Engineer: Let's start with the two sequences. The target is a luciferase-like monooxygenase from Saccharopolyspora shandongensis, possibly one domain of the full protein: MPRKPVKTALYAPPIGRDVNAWREQLRRLDDSGLTAVSVSDHFLVGRQDPIAALAAIATSTRRLRVMALVLCNDYRHPVITHHAAATIDVLSGGRLDLGLGAGYLAAEYAAAGLPYDEPGQRVDRLAESVEVIKALFTDQPVHHEARPTR
The binder is a nanobody, a single-domain antibody, and this is the starting design: QVQLVESGGGLVQAGDSLRVSCAGSGFTFRIIEMGWFRQAPGKEREFVASIFVSGSTNYADSVRGRFTISRDNAESMMYLQMNSLKPEDTAVYYCAAESARNVIFSLRNLFGYWGQGTQVTVSS

The predicted pose of the binder on its target:
């Protein structure tokens, strides 16, 4: 069953000084017929942590899908990514879409003290992380069917 | 554009074997996972098997031991060898893939690209 195209997703409004106004804006989007709002994962160019933002959006909305579009795979161990994603999935009542990418901003890798490996190596690491995260979701008791692999 | 094309479906007798294939084309980035799903009339689409670029495989309990998934990464091909077929295996079989550009999960949306499906009919 194919999913709706991402063309109905918007980047979430950034969290501003007036958090109540921000939540009200999210409620209006939630009632608008929009499918999803999304958050990106950049700490040099973006000012908000995507995990915290996704959690706040999930608890401020009731219908919108909340999407990481996308987390940089190299910024977190896949077990940590799964832990955060599983928590947001609960907070949202099953509305999380978790996007992961291989990463591309060399300046952010340098700032975080991470090696900026060749593109093929970063893609291989993404594939391994995807396998781990999918296995962990099948072993989680919340909203998952358990699988034998881990 | 990205395209997945299934082939090899058909009508067989219970107990027979059948091999279905999926050809991928138009992918700019490496395909990190491919899988097979199936949908019988009046039922929801269900997972059958998947294979990662690493060669690691997963199978639904209903097909484990009878079906074998494989892939040729260089040719962007995936195969499903279906042995000891039963009437309950009758379904449209769909190829699915996820590329390395970005991977989006939900508990209900595991793959970004899908084929049109190939019919497998198993008669008694």
């Amino acid at each position: 069953m194919p999913r709706k195209p991402v063309k109905t997703a918007l980047y979430a409004p950034p969290i501003g000084r007036d958090v109540n106004a921000w939540r009200e804006q999210l409620r209006r989007l939630d009632d608008s017929g929009l499918t999803a709002v999304s958050v990106s994962d950049h700490f040099l160019v973006g000012r908000q942590d995507p995990i915290a933002a996704l959690a706040a959006i999930a608890t401020s909305t009731r219908r919108l899908r909340v999407m990481a579009l996308v987390l940089c795979n190299d910024y977190r161990h896949p077990v940590i990514t799964h832990h955060a994603a599983a928590t947001i999935d609960v907070l949202s009542g099953g509305r999380l879409d978790l996007g992961l990418g291989a990463g591309y901003l060399a300046a952010e890798y340098a700032a975080a003290g991470l090696p900026y490996d060749e593109p093929g190596q970063r893609v291989d690491r993404l594939a391994e992380s995807v396998e781990v995260i999918k296995a962990l979701f099948t072993d989680q008791p919340v909203h998952h069917e358990a699988r034998p692999t881990r | 554009q990205v395209q997945l094309v299934e082939s090899g479906g058909g009508l067989v007798q219970a107990g027979d074997s059948l091999r279905v294939s999926c050809a991928g084309s138009g992918f700019t980035f490496r395909i990190i996972e491919m899988g097979w799903f199936r949908q019988a009339p009046g039922k929801e689409r269900e997972f059958v098997a998947s294979i990662f670029v690493s060669g690691s495989t997963n199978y639904a309990d209903s097909v484990r031991g009878r079906f074998t998934i494989s892939r040729d990464n260089a040719e962007s091909m995936m195969y499903l060898q279906m042995n000891s077929l039963k009437p309950e295996d009758t379904a449209v079989y769909y190829c699915a893939a996820e590329s390395a550009r970005n991977v989006i999960f939900s508990l209900r949306n595991l793959f970004g690209y899908w084929g049109q499906g190939t019919q497998v009919t198993v008669s008694s």
What does the site look like?

Analyst: The site is one face of the target. Its helices offer a greasy strip, including Val123, Leu126, Ala127, Val130, Ile133 and Phe137, edged by the charged Asp124, Glu131 and Lys134. Beside it, strand residues Leu96 to Leu100 add more greasy surface, with the acidic Asp97 among them. The nanobody's three binding loops, CDR1 to CDR3, all reach this face. Residues are numbered sequentially along each chain, not by an antibody scheme. Every structure and every binding effect we discuss is computed; none has been measured.

Engineer: The first design pairs R30M in CDR1 with S54I in CDR2. How does it compare with the start?

Analyst: It is a far poorer predicted binder, so the starting design remains the working design. Binder Arg30 rests against target Val123 and forms a salt bridge with Asp124, while Ser54 makes only slight contact with Glu131. With both changes, the model finds no reliable placement, so the new contacts can't be read. Methionine has no charge to offer Asp124, which may contribute, but the pair can't be separated.

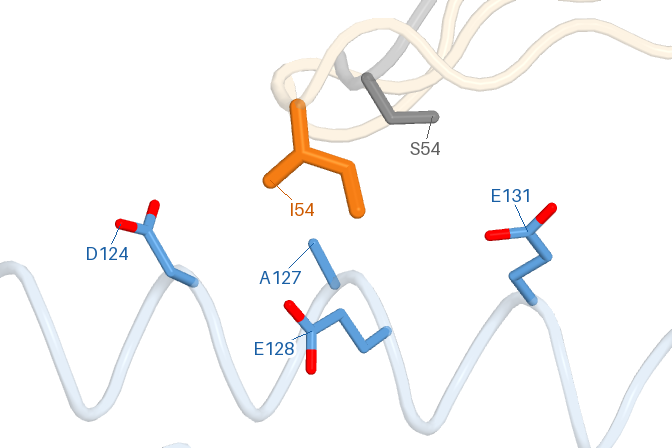
Close-up of S54I, with the old side chain in gray, the new one in orange, and the target's Asp124, Ala127, Glu128 and Glu131 in blue. Here and below, any dashes link polar atoms that lie close in one sampled model; a bond that most other predictions lack is treated as absent in the text.

Engineer: Next come E33D in CDR1 and S56R in CDR2, again on the starting design.

Analyst: Predicted affinity falls sharply, and the working design stays put. Binder Glu33 has a salt bridge with target Lys134, and Ser56 has a hydrogen bond to Glu131. Again no dependable pose emerges. Aspartate keeps the negative charge on a shorter side chain, and arginine should in principle suit Glu131, so charge alone doesn't explain the result.

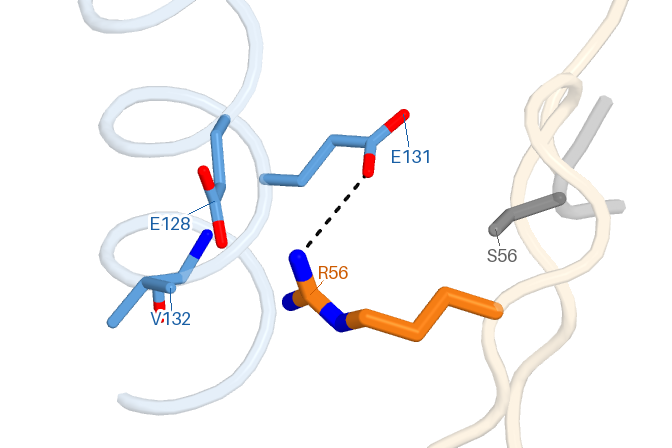
Close-up of S56R, with the target's Glu128, Glu131 and Val132.

Engineer: Now two neighbours in CDR3: S106N and L107P.

Analyst: This design is expected to help greatly, and both changes carry forward into the working design. Ser106 only rests against target Asp97; Asn106 hydrogen-bonds to it. Leu107 sits against Phe137, and Pro107 keeps that contact while adding Asp89. Nearby, binder Arg108 gains a salt bridge with Asp89. Some contacts go, including Asn102 against Val70 and Val103 against Val130. The added polar and charged pairings probably account for part of the gain, though the two changes were never tested apart.

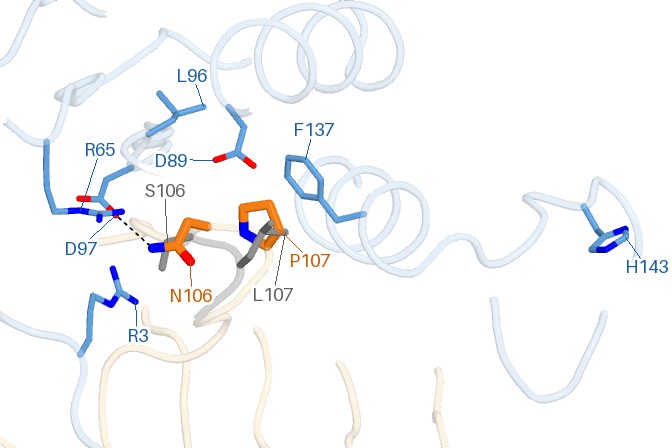
Close-up of S106N and L107P, with the target's Arg65, Asp89, Leu96, Asp97 and Phe137 among the residues drawn.

Engineer: On that new working design, what do S56R in CDR2 and I104L in CDR3 do together?

Analyst: They leave predicted affinity about where it was, so neither is kept. Ser56's hydrogen bond to Glu131 gives way to a salt bridge from Arg56, which also touches His144. Ile104 sits against target Met67 and Leu69; Leu104 keeps Met67 but trades Leu69 for Asp97. Binder Phe105 also loses its packing against Leu100 and Val130. A plausible reading is that the new charge pairing offsets the lost greasy contact.

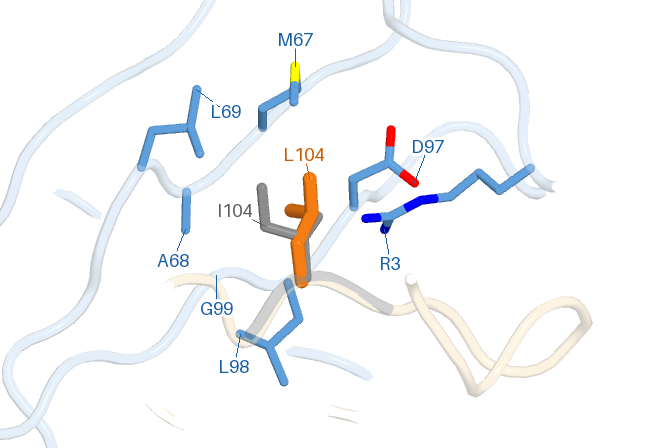
Close-up of I104L, with the target's Met67, Leu69, Asp97, Leu98 and Gly99 among the residues drawn.

Engineer: And I104L with E33D in CDR1 instead?

Analyst: That is a poorer predicted binder, and the working design is unchanged. Asp33 still has the salt bridge to Lys134 that Glu33 makes, and Leu104 still reaches Met67, with Asp97 and Gly99 in place of Leu69. But the whole pose shifts: Arg30 loses both Val123 and its salt bridge with Asp124, and Ile32 loses Ala127. The shorter acid may pull the nanobody into a less favorable position to reach the lysine, though I104L could share the blame.

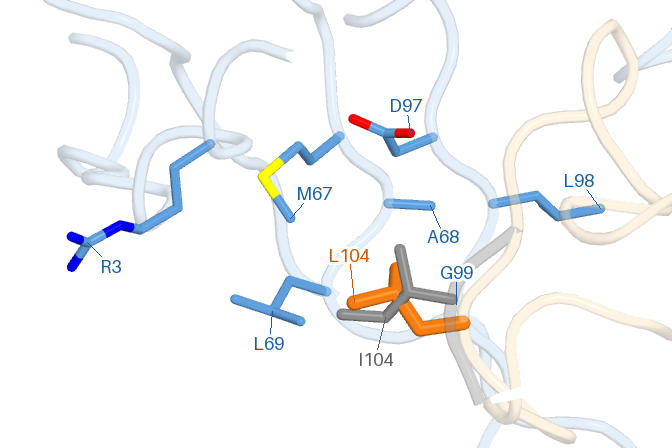
Close-up of I104L in the design that also carries E33D, with the target's Met67, Leu69, Asp97, Leu98 and Gly99 among the residues drawn.

Engineer: What about E33D with S56R, this time on the working design?

Analyst: Predicted affinity falls, and neither change is kept. Asp33 holds its salt bridge with Lys134 but now lies close to Glu131, a like charge. Arg56 replaces the serine's hydrogen bond to Glu131 with a salt bridge. The pose shifts much as before, again costing Arg30 its contacts with Val123 and Asp124. S56R and I104L together were neutral, while each paired with E33D is expected to hurt, so suspicion falls on the shortened acid, without proof.

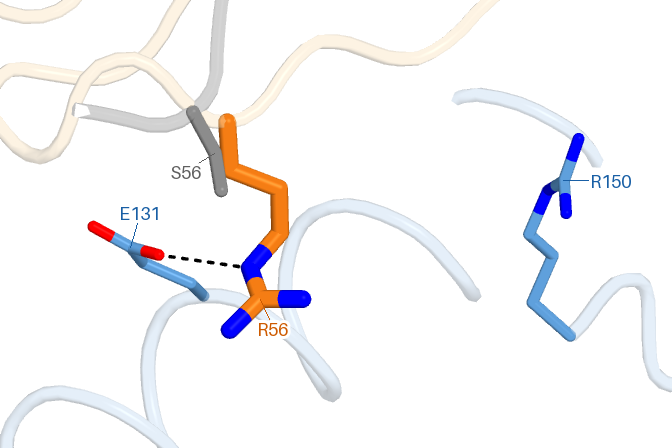
Close-up of S56R in the design that also carries E33D, with the target's Glu131 and Arg150.

Engineer: The next design has S54I in CDR2 and L110T, late in CDR3.

Analyst: It is expected to hurt, so the working design stands. Ser54 touches Glu131 only slightly; Ile54 lies against Glu128, a greasy side chain beside a charged one. Leu110 packs along Lys134 and gives it a backbone hydrogen bond, whereas Thr110 has only faint contact with Met1 and Lys134. Threonine is smaller and more polar, which probably weakens that packing. Val103 also loses Leu100.

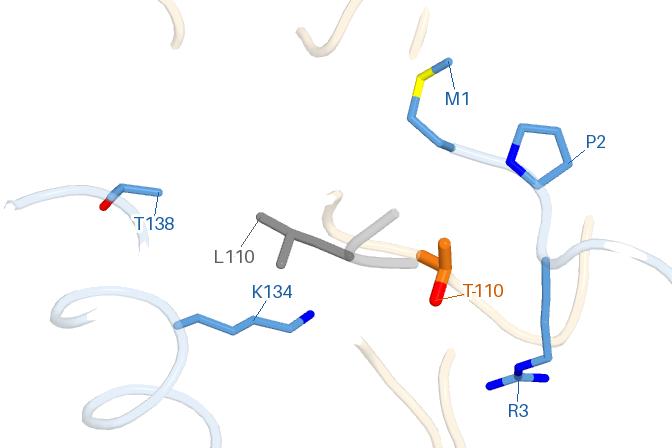
Close-up of L110T, with the target's Met1, Pro2, Arg3, Lys134 and Thr138.

Engineer: Suppose position 110 becomes aromatic: L110Y, with N102Y elsewhere in CDR3.

Analyst: Predicted affinity drops a long way, and both changes are set aside. Asn102 has only a light touch on target Arg3, while Tyr102 rests against Val70. Tyr110 still packs against Lys134 and adds Val130, but the backbone hydrogen bond to Lys134 is gone. The pose shifts, and Arg108 loses both its salt bridge with Asp89 and its hydrogen bond to the backbone of Gly94. Two bulky rings may be too much for this loop to fit without disturbing those polar contacts.

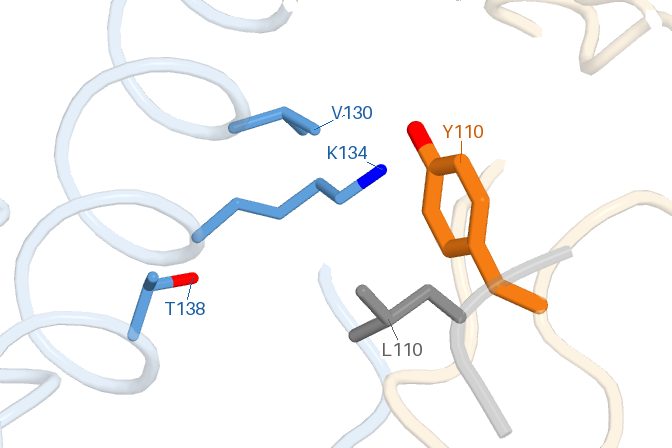
Close-up of L110Y, with the target's Val130, Lys134 and Thr138.

Engineer: Then E98L, at the start of CDR3, with P107Y.

Analyst: This pair makes a poorer predicted binder, so Pro107 and Glu98 stay. Glu98 has only marginal contact with Lys134, and Leu98 does little more, grazing Val130 and Lys134. Pro107 rests against Asp89 and Phe137; Tyr107 leaves both for Val142. Arg108 again loses Asp89 and Gly94. The larger tyrosine probably doesn't fit where the proline sits, though the loss of a negative charge near Lys134 could also matter.

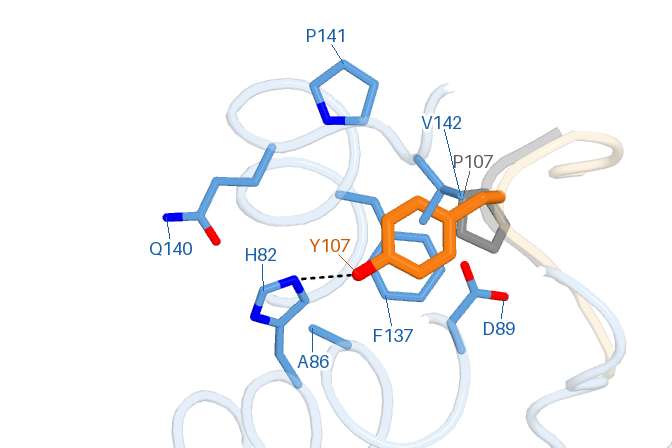
Close-up of P107Y, with the target's Asp89, Phe137, Pro141 and Val142 among the residues drawn.

Engineer: Next, N58I in CDR2 and G112D near the end of CDR3.

Analyst: Predicted affinity falls heavily, and the working design is kept. Asn58 scarcely meets Gln140, while Ile58 gains packing against Ala135, Thr138 and Asp139. Gly112 lightly touches Arg3; Asp112 has no steady contact. The pose moves, and Arg30 loses Val123 and Asp124. Glycine has no side chain, so any replacement adds bulk, which may disturb the loop, but N58I could equally drive the shift.

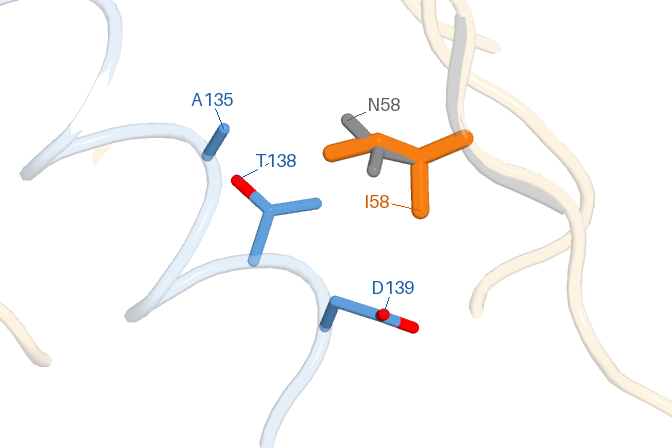
Close-up of N58I, with the old binder laid onto the new pose and the target's Ala135, Thr138 and Asp139.

Engineer: Y59I in CDR2 and F111Y in CDR3?

Analyst: They are expected to hurt, and neither is adopted. Tyr59 and Phe111 have no steady target contacts to begin with. Ile59 gains a backbone hydrogen bond with His143, its neighbour Thr57 gains backbone hydrogen bonds with His144 and Glu145, and Tyr111 makes faint contact with Arg3 and Lys134. The recorded loss is Val103 against Leu100. On balance, the contacts don't explain the decline.

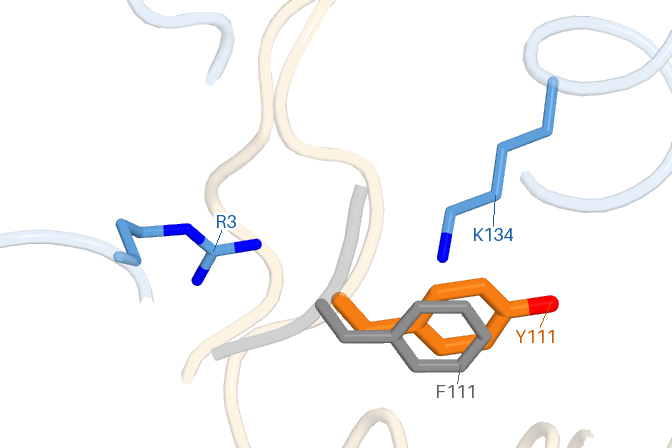
Close-up of F111Y, with the target's Arg3 and Lys134.

Engineer: Back to two familiar positions: L110D and G112W.

Analyst: This design is a much poorer predicted binder, leaving the working design as it was. Leu110's packing and backbone hydrogen bond to Lys134, and Gly112's slight touch on Arg3, are the contacts at stake. No trustworthy pose results, so their fate is unknown. Opposite charge might seem to favor aspartate beside Lys134, yet it gives up leucine's greasy bulk, and tryptophan is a very large replacement for glycine.

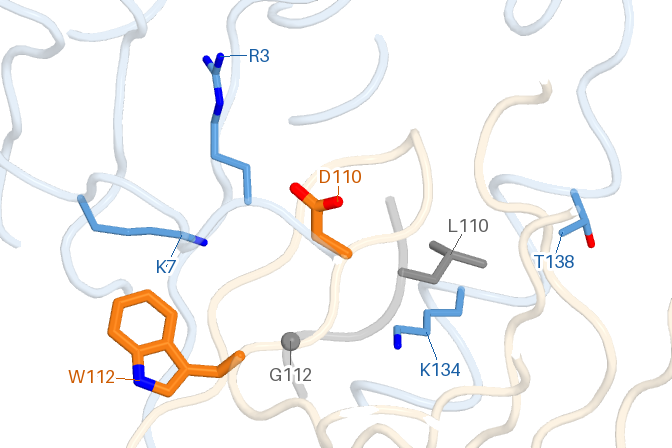
Close-up of L110D and G112W, with the target's Arg3, Lys7, Lys134 and Thr138.

Engineer: S54M in CDR2 with N109F in CDR3?

Analyst: A steep fall in predicted affinity, so both are dropped. Ser54 has its slight contact with Glu131, and Asn109 has no steady contact with the target. The model again reaches no reliable pose. Both changes swap a polar side chain for a larger, greasy one, which may favor burial away from this site, but nothing here tells them apart.

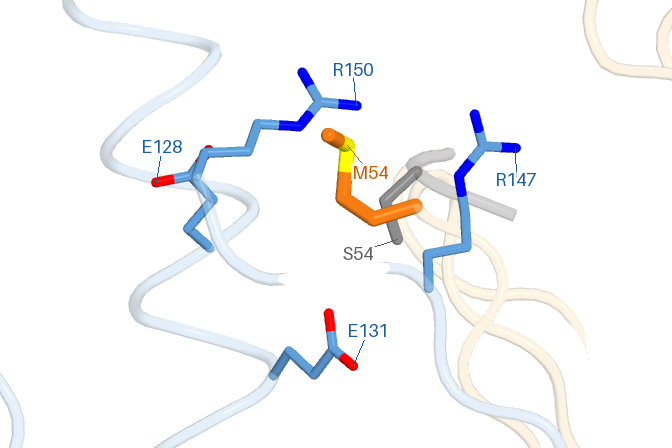
Close-up of S54M, with the target's Glu128, Glu131, Arg147 and Arg150.

Engineer: S56N in CDR2, together with G112D?

Analyst: It is expected to hurt badly, and the working design doesn't change. Asn56 keeps the serine's hydrogen bond to Glu131 and adds packing against it, so position 56 shows no obvious local loss. Asp112 again lacks a steady contact. The pose shifts, with Arg30 losing Val123 and Val103 exchanging Leu100 for Val130. G112D has now appeared in two designs with large predicted losses, which makes it the likelier culprit, not a proven one.

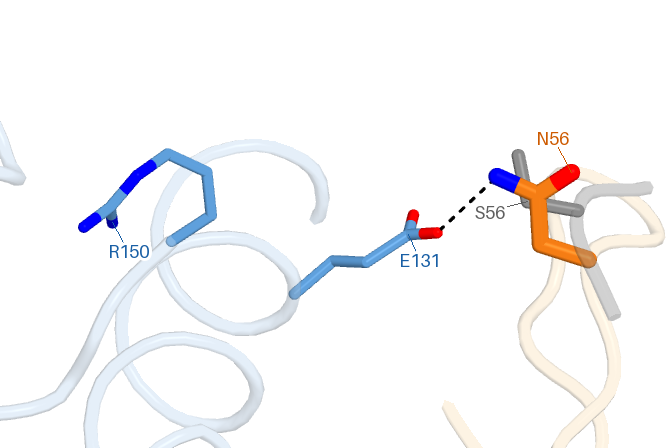
Close-up of S56N, with the target's Glu131 and Arg150.

Engineer: Now the middle of CDR3: V103I and I104E.

Analyst: Predicted affinity falls sharply, and neither is carried forward. Ile103 keeps the backbone hydrogen bond with Leu100 and moves its packing from Leu100 to Leu126 and Val130. Glu104 gives up Ile104's packing against Met67 and Leu69 and sits near Asp97. A negative charge in a greasy spot, close to another negative charge, is a likely reason for the loss.

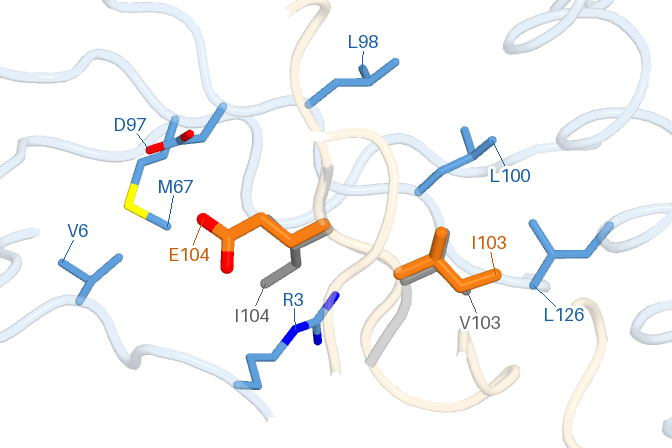
Close-up of V103I and I104E, with the target's Met67, Asp97, Leu98, Leu100 and Leu126 among the residues drawn.

Engineer: I32A in CDR1 and S56K in CDR2?

Analyst: The pair is a far poorer predicted binder, so the working design holds. Ile32 packs against Ala127 and Val130, and Ser56 hydrogen-bonds to Glu131. With no dependable pose, the replacements' contacts are unknown. Alanine is much smaller than isoleucine and probably fills the greasy patch poorly, while lysine's charge should at least be compatible with Glu131.

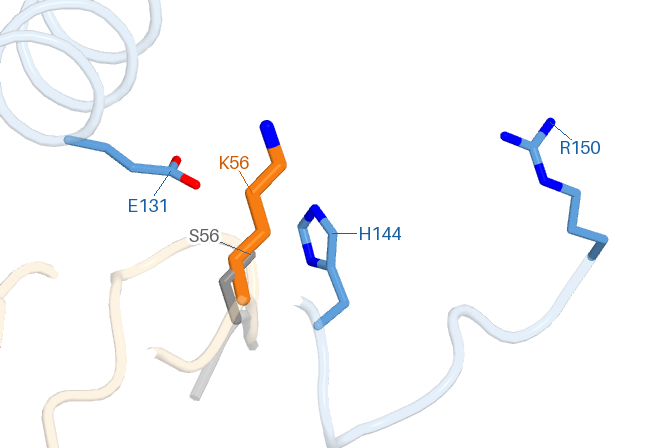
Close-up of S56K, with the target's Glu131, His144 and Arg150.

Engineer: And R101D with N102L, both in CDR3?

Analyst: This one is a better predicted binder, and both changes join the working design. The direct contacts say little about why: position 101 has no steady contact before or after, and Leu102 merely trades a light touch on Arg3 for one on Val6. The pose shifts, however. Ser54 gains a hydrogen bond to Glu131, Val103 gains Val130 and Ile104 gains Gly99, while Phe52 loses Val130 and Phe105 loses Leu100. The benefit may come through that resettling, and the two changes can't be credited separately.

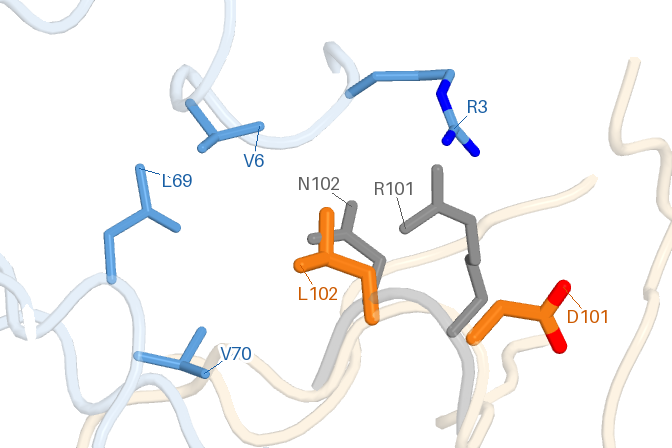
Close-up of R101D and N102L, with the target's Arg3, Val6, Leu69 and Val70.

Engineer: So which design ends up best, and what does it look like?

Analyst: The working design we have just reached, a far better predicted binder than the start. It carries S106N, L107P, R101D and N102L: QVQLVESGGGLVQAGDSLRVSCAGSGFTFRIIEMGWFRQAPGKEREFVASIFVSGSTNYADSVRGRFTISRDNAESMMYLQMNSLKPEDTAVYYCAAESADLVIFNPRNLFGYWGQGTQVTVSS

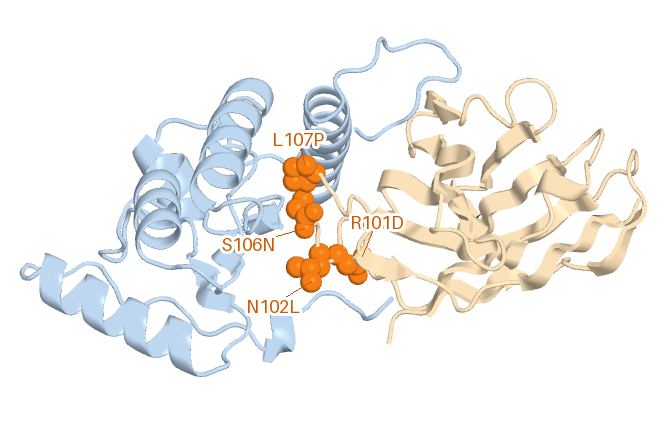
The whole final complex, with the target in pale blue, the binder in pale orange, and the side chains that differ from the start as orange spheres.

Engineer: What does this target want from a binder?

Analyst: The predictions favor a greasy CDR3 core. Val103 and Phe105 pair their backbones with the strand at Leu100 and Leu98 while their side chains pack. Ile104 needs to stay greasy: leucine is tolerated in one pairing, whereas glutamate comes with a large loss. Ile32 fills the patch at Ala127 and Val130, and its one shortening to alanine, in a pair, fares badly.

Around that core, charge and polarity should match. Glu33 faces Lys134, and no design with aspartate there improves. Asn106 suits Asp97, and Arg108 pairs with Asp89; both designs that lose that salt bridge are predicted to be poorer. Small, polar Ser54 and Ser56 both hydrogen-bond to Glu131 in the final model. Greasy replacements at 54 always accompany losses, while arginine at 56 is tolerated once.

Shape matters too. Pro107 fits against Asp89 and Phe137, and tyrosine there, alongside E98L, does not help. Leu110 is best left alone, since threonine, tyrosine and aspartate all appear in poorer designs. So is Gly112, where aspartate and tryptophan come only with large losses. Most of these changes came in pairs, so these are leanings, not isolated effects. The thing to avoid is a change that adds bulk or misplaced charge in CDR3, or that tips the nanobody out of its pose, even when it gains a contact locally.